The site on this target, a putative restriction endonuclease domain-containing protein from Cyanophyceae, posed a mixed chemical problem. Hydrophobic side chains from strands and a helix sat beside histidines, arginines and a glutamate, so a binder had to cover greasy surface without leaving buried polar groups unpaired.

Target sequence: MTQVLVEKPAEQRILLHHISWQTFKNILMESGTDRRTRFAYCQGTLEIMSPLYRHENINRFIDDLIRTMTDELDIGMSKGGSTTLTRDDVEAGAEPDSCYYIQSEPLMRGRETIDLNAGDPPPDLVIEIDISTNSLDKRGLYAGLAVKEFWRFTGATMQFFVLQPSGAYQSVDQSPTFPWFPADKLTELLADRLELGETQTLRQFRAWVEQQIVAP

Starting minibinder, 91 residues: MSIFDIMEDLADIFQTVSDRAARISGSGDPDIQAKFSKMLLKVIRMLERFGDEDDEEDFEQIEEEFEEIEEEFQELFEEIEEFFDLEEEED

Structure prediction before any mutation:
Amino acid sequence: MTQVLVEKPAEQRILLHHISWQTFKNILMESGTDRRTRFAYCQGTLEIMSPLYRHENINRFIDDLIRTMTDELDIGMSKGGSTTLTRDDVEAGAEPDSCYYIQSEPLMRGRETIDLNAGDPPPDLVIEIDISTNSLDKRGLYAGLAVKEFWRFTGATMQFFVLQPSGAYQSVDQSPTFPWFPADKLTELLADRLELGETQTLRQFRAWVEQQIVAP
Amino acid sequence: MSIFDIMEDLADIFQTVSDRAARISGSGDPDIQAKFSKMLLKVIRMLERFGDEDDEEDFEQIEEEFEEIEEEFQELFEEIEEFFDLEEEED
Repeated sequence: MTQVLVEKPAEQRILLHHISWQTFKNILMESGTDRRTRFAYCQGTLEIMSPLYRHENINRFIDDLIRTMTDELDIGMSKGGSTTLTRDDVEAGAEPDSCYYIQSEPLMRGRETIDLNAGDPPPDLVIEIDISTNSLDKRGLYAGLAVKEFWRFTGATMQFFVLQPSGAYQSVDQSPTFPWFPADKLTELLADRLELGETQTLRQFRAWVEQQIVAP
Repeated sequence: MSIFDIMEDLADIFQTVSDRAARISGSGDPDIQAKFSKMLLKVIRMLERFGDEDDEEDFEQIEEEFEEIEEEFQELFEEIEEFFDLEEEED
């Protein structure tokens, strides 16, 4: 006899097609910034995503991993969170799960706002958690925003993508921002946190990062 | 009826309205666009409550809000259909 397993969702998504750029901008203006939903828009498709506990727990743990790496490397990093990123000239917009200025951090240090239409650089790294089966493919969207590195977690696998001069993303095994850090290691750490807990997993990760750093 | 069933029904309703409004978006009827935006805002606020929904009181309120949205959608849908009927729609 086969049992039916019921899996609880990590996030909920609604996709609406044939939405104009102007309608999307009206929705952004009227919705404001005091909300838990996140929007993504590209080529007439609007995605509205509502994160649940699992989605947010994964997002926050990845944030700790990135902080650990930048701290151990002694490099600057500024967190953009789910800030709204839009460009009128390509009619694309997103509120990522997380975004970071790392290589560009000196340009954004002390800034209170981000405005890509005013020439501000896009985040150097964007994180997307995409566990549901009905999601907008955001590679075209983030290519339009000129995001150089994009990480996508599908619930089982972490994928790293790097924007090429062609305007397309290439899947890579290791992050160009952290060249010794493979996507498979991140997938492993996410699983480890469920058994060891976040505290022990982060302690082990910090020790591992220290081993990767080459002494002069 | 589950909250997921309500969400699917809302998405179907909004997709129907969005498909009709796509013909108008380039023409720029601001009243219809404003009403469509207000309906989407209500759906967005309902989505935010699903993350907090563990309480029967919240579920009942969501059902009431869904019924109100359904009525407003029906009115907007009729207004859009009337617009298409009155539009010259020729080249």

Nothing here was measured: the structures were predicted, and every binding outcome was inferred from them. Each trial altered the incumbent, meaning the best design so far, and all substitutions were in the binder.

### Trial 1: Ser25 to Thr, Phe36 to Trp

Ser25 in helix 1 grazed target Ser20, while Phe36 in helix 2 rested on target Ile19 and Thr23. The pair came out level in the prediction, so the start remained the incumbent. Thr25 made no lasting contact, and Trp36 reached the same partners as before, suggesting that its larger ring found little more to cover.

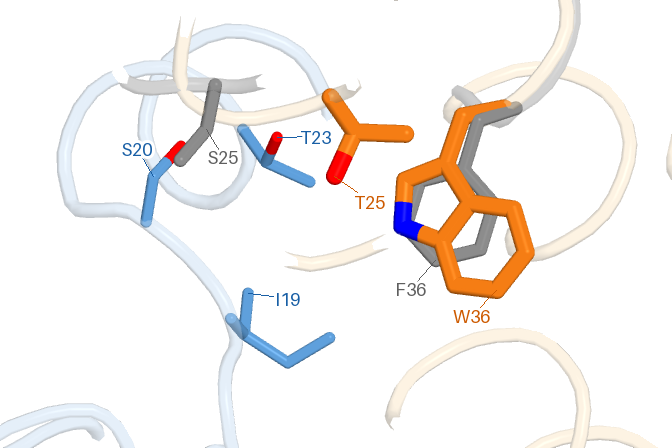
Phe36 to Trp and Ser25 to Thr near target Ile19, Ser20 and Thr23, with old side chains gray, new ones orange and target residues blue. The close-ups each come from a single predicted structure, whose polar contacts are dashed; the description keeps to bonds found in a majority of the models.

### Trial 2: Phe4 to Tyr, Glu48 to Lys

Phe4 in helix 1 lay against target Pro9 and Gln12. Glu48 in helix 2 touched target Arg35 and Thr37 and hydrogen-bonded to the Arg36 backbone. The prediction put this variant behind, and it could not be placed confidently on the target. A positive charge beside arginines was a plausible cause, although the tyrosine may have contributed.

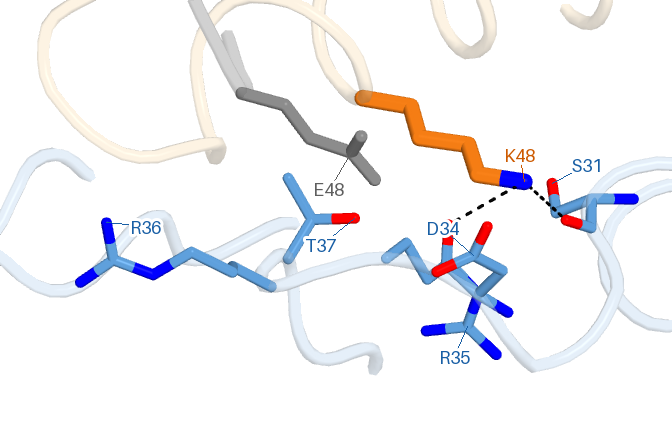
Glu48 to Lys beside target Arg35, Arg36 and Thr37.

### Trial 3: Asp31 to Glu, Ile44 to Val, Gly51 to Ala

Within helix 2, Asp31 had no stable contact, Ile44 sat against target Thr37, Phe39 and Ile48, and Gly51 skimmed target Arg36 and Leu52. The result was roughly a tie, and the incumbent stayed. Val44 lost target Thr37, while Ala51 added faint contact with target Ser50 and Pro51. Small effects may have cancelled.

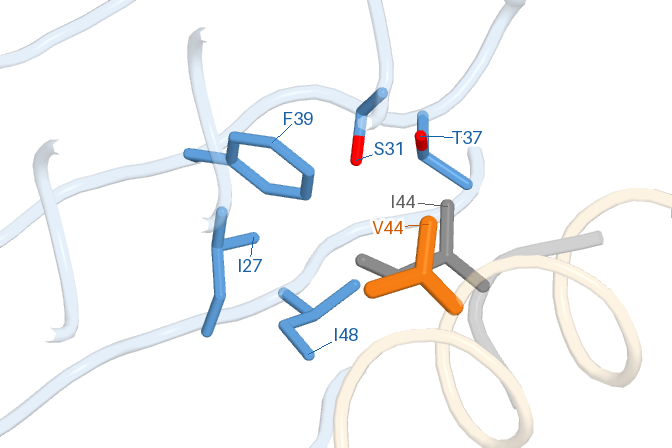
Ile44 to Val among target Thr37, Phe39 and Ile48.

### Trial 4: Asp52 to Glu

Loop residue Asp52 formed a salt bridge with target Arg36. Lengthening it left the prediction essentially unchanged, and the substitution was not kept. Glu52 only brushed the arginine, which suggested that this bridge contributed little to the starting design.

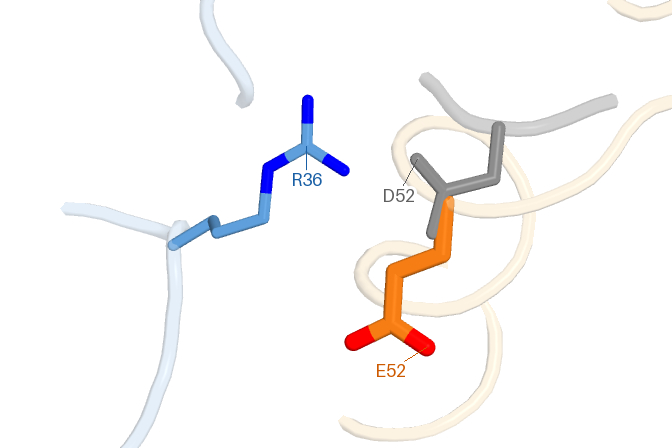
Asp52 to Glu next to target Arg36.

### Trial 5: Leu41 to Phe, Glu48 to Trp

Leu41 in helix 2 leaned on target Glu30 and Ser31, and Glu48 engaged the target loop from Arg35 to Thr37. This design fell behind in the prediction, with no reliable binding arrangement. Tryptophan is bulky and cannot accept hydrogen bonds as a carboxylate does, but its effect could not be separated from that of Phe41.

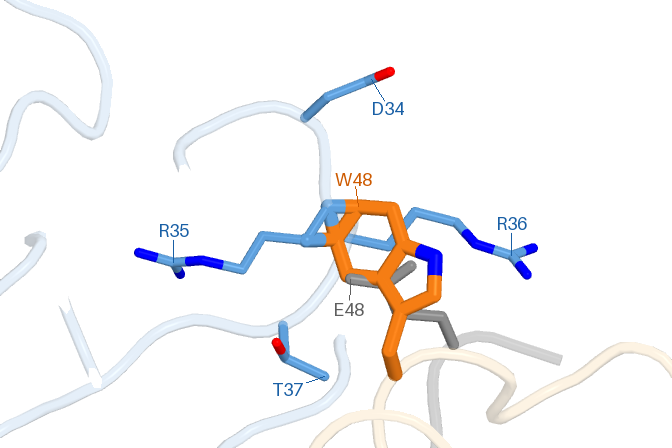
Glu48 to Trp alongside target Asp34, Arg35, Arg36 and Thr37.

### Trial 6: Glu48 to Arg

Here Glu48, with its hydrogen bond to the target Arg36 backbone, was changed alone. Arginine came out behind, and the modelled placement was again uncertain. Losing this glutamate to arginine was therefore enough to hurt. Lysine, tryptophan and arginine all lack the carboxylate, which probably suited this arginine-bearing loop.

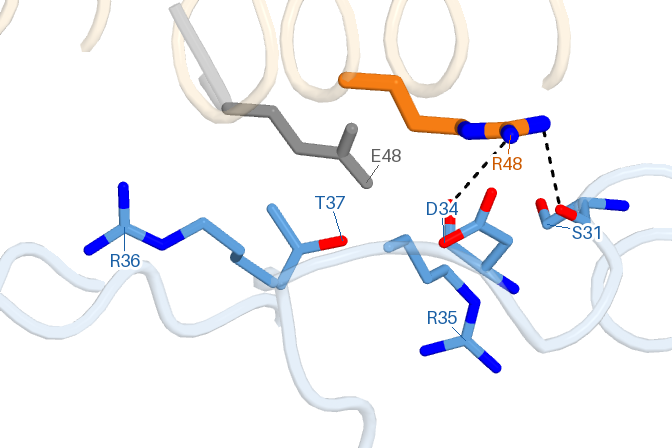
Glu48 to Arg facing target Arg35, Arg36 and Thr37.

### Trial 7: Val17 to His, Leu47 to Ala

Val17 in helix 1 had no consistent target partner. Leu47 in helix 2 contacted target Ile14 and Ile48, and its backbone hydrogen-bonded to target Ser50. Together the substitutions came out ahead in the prediction and were carried forward.

Ala47 kept only the backbone bond, and the binder's new His17 found no steady partner. Binder Ser25 gained a hydrogen bond to the target His18 backbone, while Ser18 lost its bond to target His17 and Ile44 left target Thr37. A smaller residue at 47 may have let the helices settle differently, though neither substitution was tested alone.

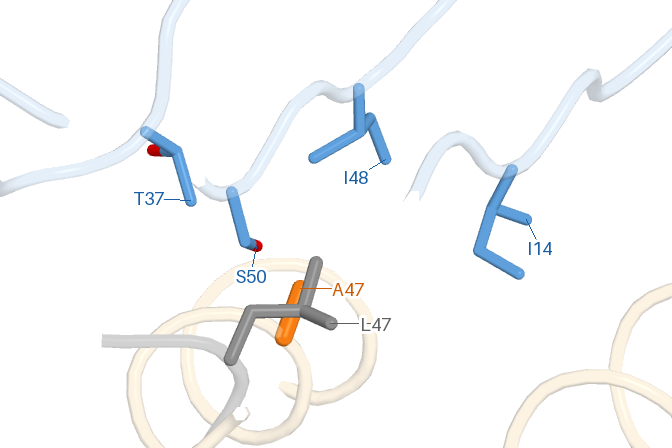
Leu47 to Ala near target Ile14, Ile48 and Ser50.

### Trial 8: Ser37 to Phe

Ser37 in helix 2 scarcely reached target Thr23 and Asn26. Phenylalanine moved the design ahead in the prediction, making it the incumbent. The ring lay across Asn26, Ile27 and Glu30 of the target helix, probably covering surface that serine was too small to reach. Binder Ala11 also met target Ile14, and binder Ser18 and Ser25 added contacts with target His18.

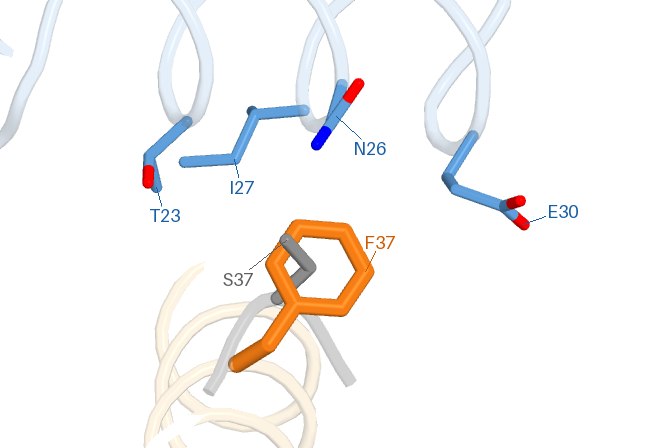
Ser37 to Phe beside target Thr23, Asn26, Ile27 and Glu30.

### Trial 9: Leu10 to Ile, Ile44 to Gln

Leu10 in helix 1 touched target Ile14, and Ile44 now nestled among target Ile27, Phe39 and Ile48. The variant finished behind in the prediction. Gln44 kept target Phe39, met Ser31 and hydrogen-bonded to Thr37, but lost the isoleucines. Binder positions 10, 11 and 43 all lost hold of target Ile14. The new polar bond apparently did not repay the hydrophobic contact lost across both sites.

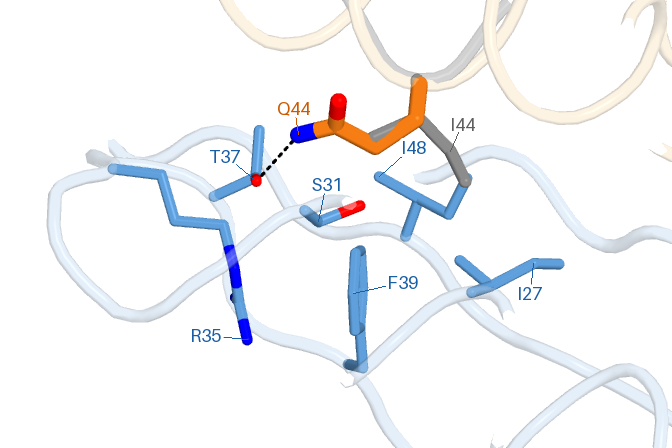
Ile44 to Gln among target Ile27, Ser31, Thr37, Phe39 and Ile48.

### Trial 10: Ala21 to Thr

Ala21 in helix 1 made glancing contact with target His17 and His18. Threonine came out far ahead in the prediction and was retained. It still touched the histidines only lightly, along with target Ile19. Binder Ser18 traded its hydrogen bond to target His18 for contact with target His17, and Ser25 stopped resting against His18. These modest shifts did not explain so large a gain.

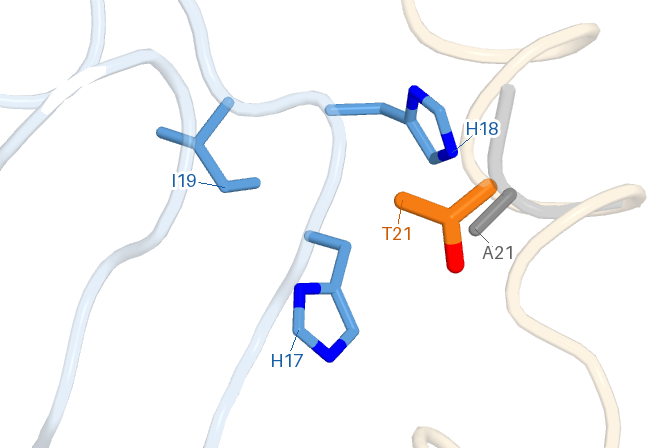
Ala21 to Thr near target His17, His18 and Ile19.

### Trial 11: Phe50 to Ala, Gly51 to Ala, Glu56 to Gln

At the end of helix 2, Phe50 covered target Gln12, Ser50 and Leu52, and the Gly51 backbone hydrogen-bonded to target Arg36. Loop residue Glu56 had no regular partner. The prediction placed the trio ahead, and all three joined the incumbent.

Ala50 only skimmed the ring's former partners, Ala51 pressed against target Arg36 and Ser50, and Gln56 grazed target Lys8. Binder Asp52 regained its salt bridge, Glu48 met target Thr37, and Phe4 met target Gln12. Less bulk and a more helix-friendly residue than glycine may have improved the fit, but the credit belonged to the set.

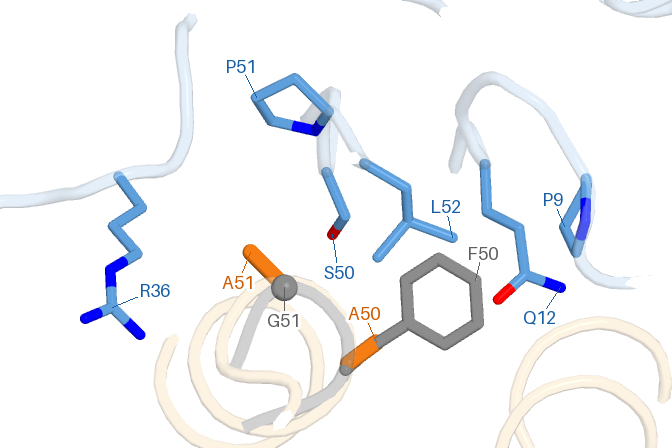
Phe50 to Ala and Gly51 to Ala with target Gln12, Arg36, Ser50 and Leu52.

### Trial 12: Asp19 to Asn, Ala50 to Leu

Asp19 in helix 1 had by now no steady contact, and Ala50 lightly touched target Gln12, Ser50 and Leu52. This pair landed far behind in the prediction. Asn19 stayed unengaged and Leu50 merely brushed target Leu52, while binder Ser18, Leu40 and Val43 lost target His17, Leu16 and Ile14, respectively. Bulk at 50 may have shifted the helices, though the lost charge at 19 could also have mattered.

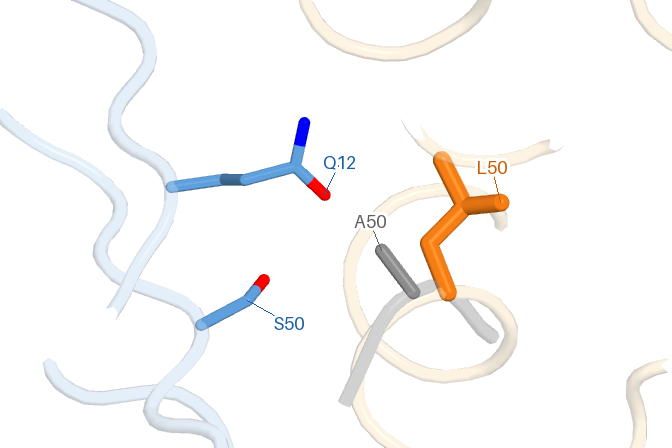
Ala50 to Leu near target Gln12 and Ser50.

### Trial 13: Phe14 to Tyr, Ser18 to Asn, Ile44 to Val

In helix 1, Phe14 rested on target Leu16 and Ser18 on target His17, while Ile44 in helix 2 contacted target Ile27, Phe39 and Ile48. The combination came out behind in the prediction. Tyr14 hydrogen-bonded to the target His17 backbone and Asn18 to target His18, but Val44 kept only Phe39, and binder Leu40 and Val43 lost target Leu16 and Ile14. Added hydrogen bonds again seemed poor compensation for lost packing.

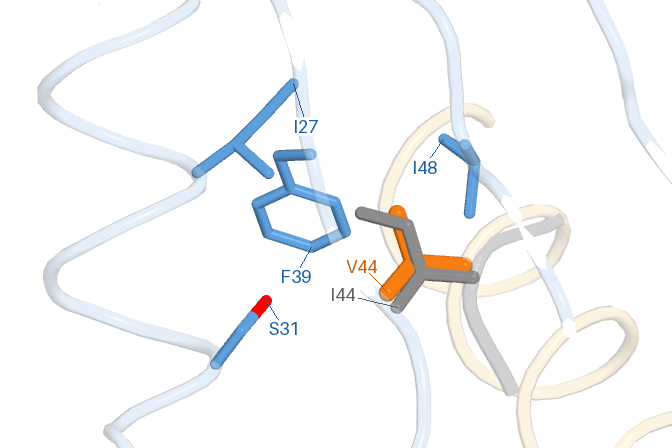
Ile44 to Val with target Ile27, Ser31, Phe39 and Ile48.

### Trial 14: Ala22 to Gln

Ala22 in helix 1 sat against target His18. Glutamine ended about even in the prediction and was not adopted. It touched the same histidine without a new hydrogen bond, so the amide apparently added little.

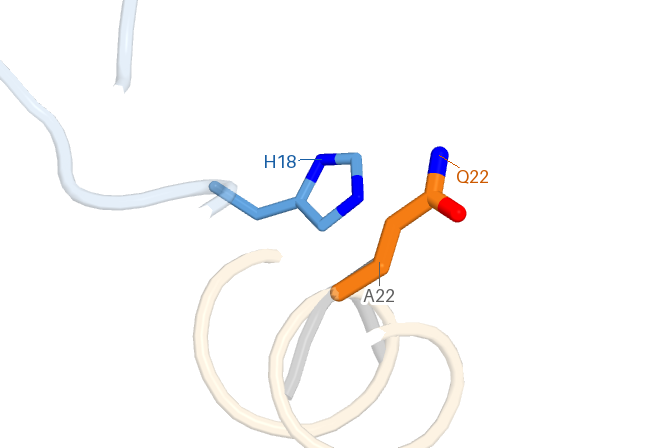
Ala22 to Gln beside target His18.

### Trial 15: Leu41 to Met

Leu41 contacted target Glu30. With methionine the design was neither ahead nor behind in the prediction, and the incumbent stood. Met41 also reached target Ile27, perhaps redundantly, since binder Phe37, Leu40 and Ile44 already covered it.

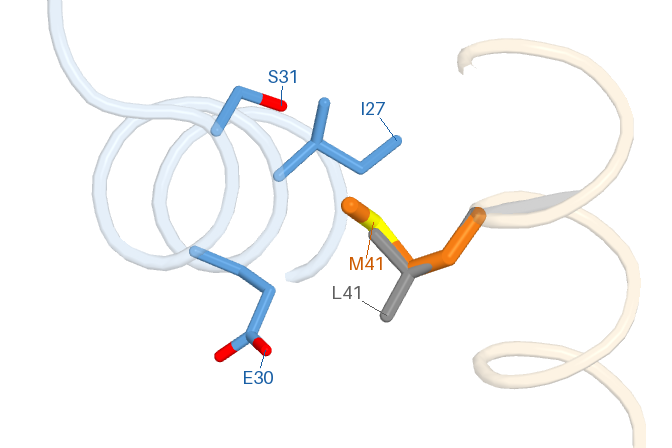
Leu41 to Met near target Ile27, Glu30 and Ser31.

### The resulting design and the target's preferences

The best design was the one from trial 11, which came out far ahead of the start and had a confidently predicted interface. It carried Val17 to His, Ala21 to Thr, Ser37 to Phe, Leu47 to Ala, Phe50 to Ala, Gly51 to Ala and Glu56 to Gln.

Final sequence: MSIFDIMEDLADIFQTHSDRTARISGSGDPDIQAKFFKMLLKVIRMAERAADEDDQEDFEQIEEEFEEIEEEFQELFEEIEEFFDLEEEED

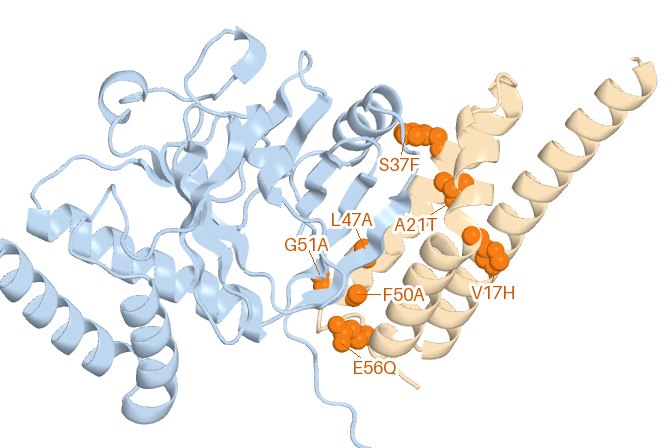
The whole final complex, with the target pale blue, the binder pale orange and side chains that differ from the start as orange spheres.

The predictions favored a hydrophobic center, with binder Ile44 against target Ile27, Phe39 and Ile48, and an aromatic ring at 37 across the target helix. Binder Met7, Leu10, Ala11 and Val43 covered target Ile14, while Phe14, Phe36 and Leu40 shared target Leu16 and Ile19. Around this center, they favored threonine at 21 near the target histidines and glutamate at 48 against the arginine loop. Alanine suited 47, 50 and 51, although each was tested only in combination.

They disfavored positive charge at 48, and also combinations that put a large residue at 48, restored bulk at 50 or traded central packing for hydrogen bonds. Larger side chains at 22, 36 and 52 brought no predicted benefit.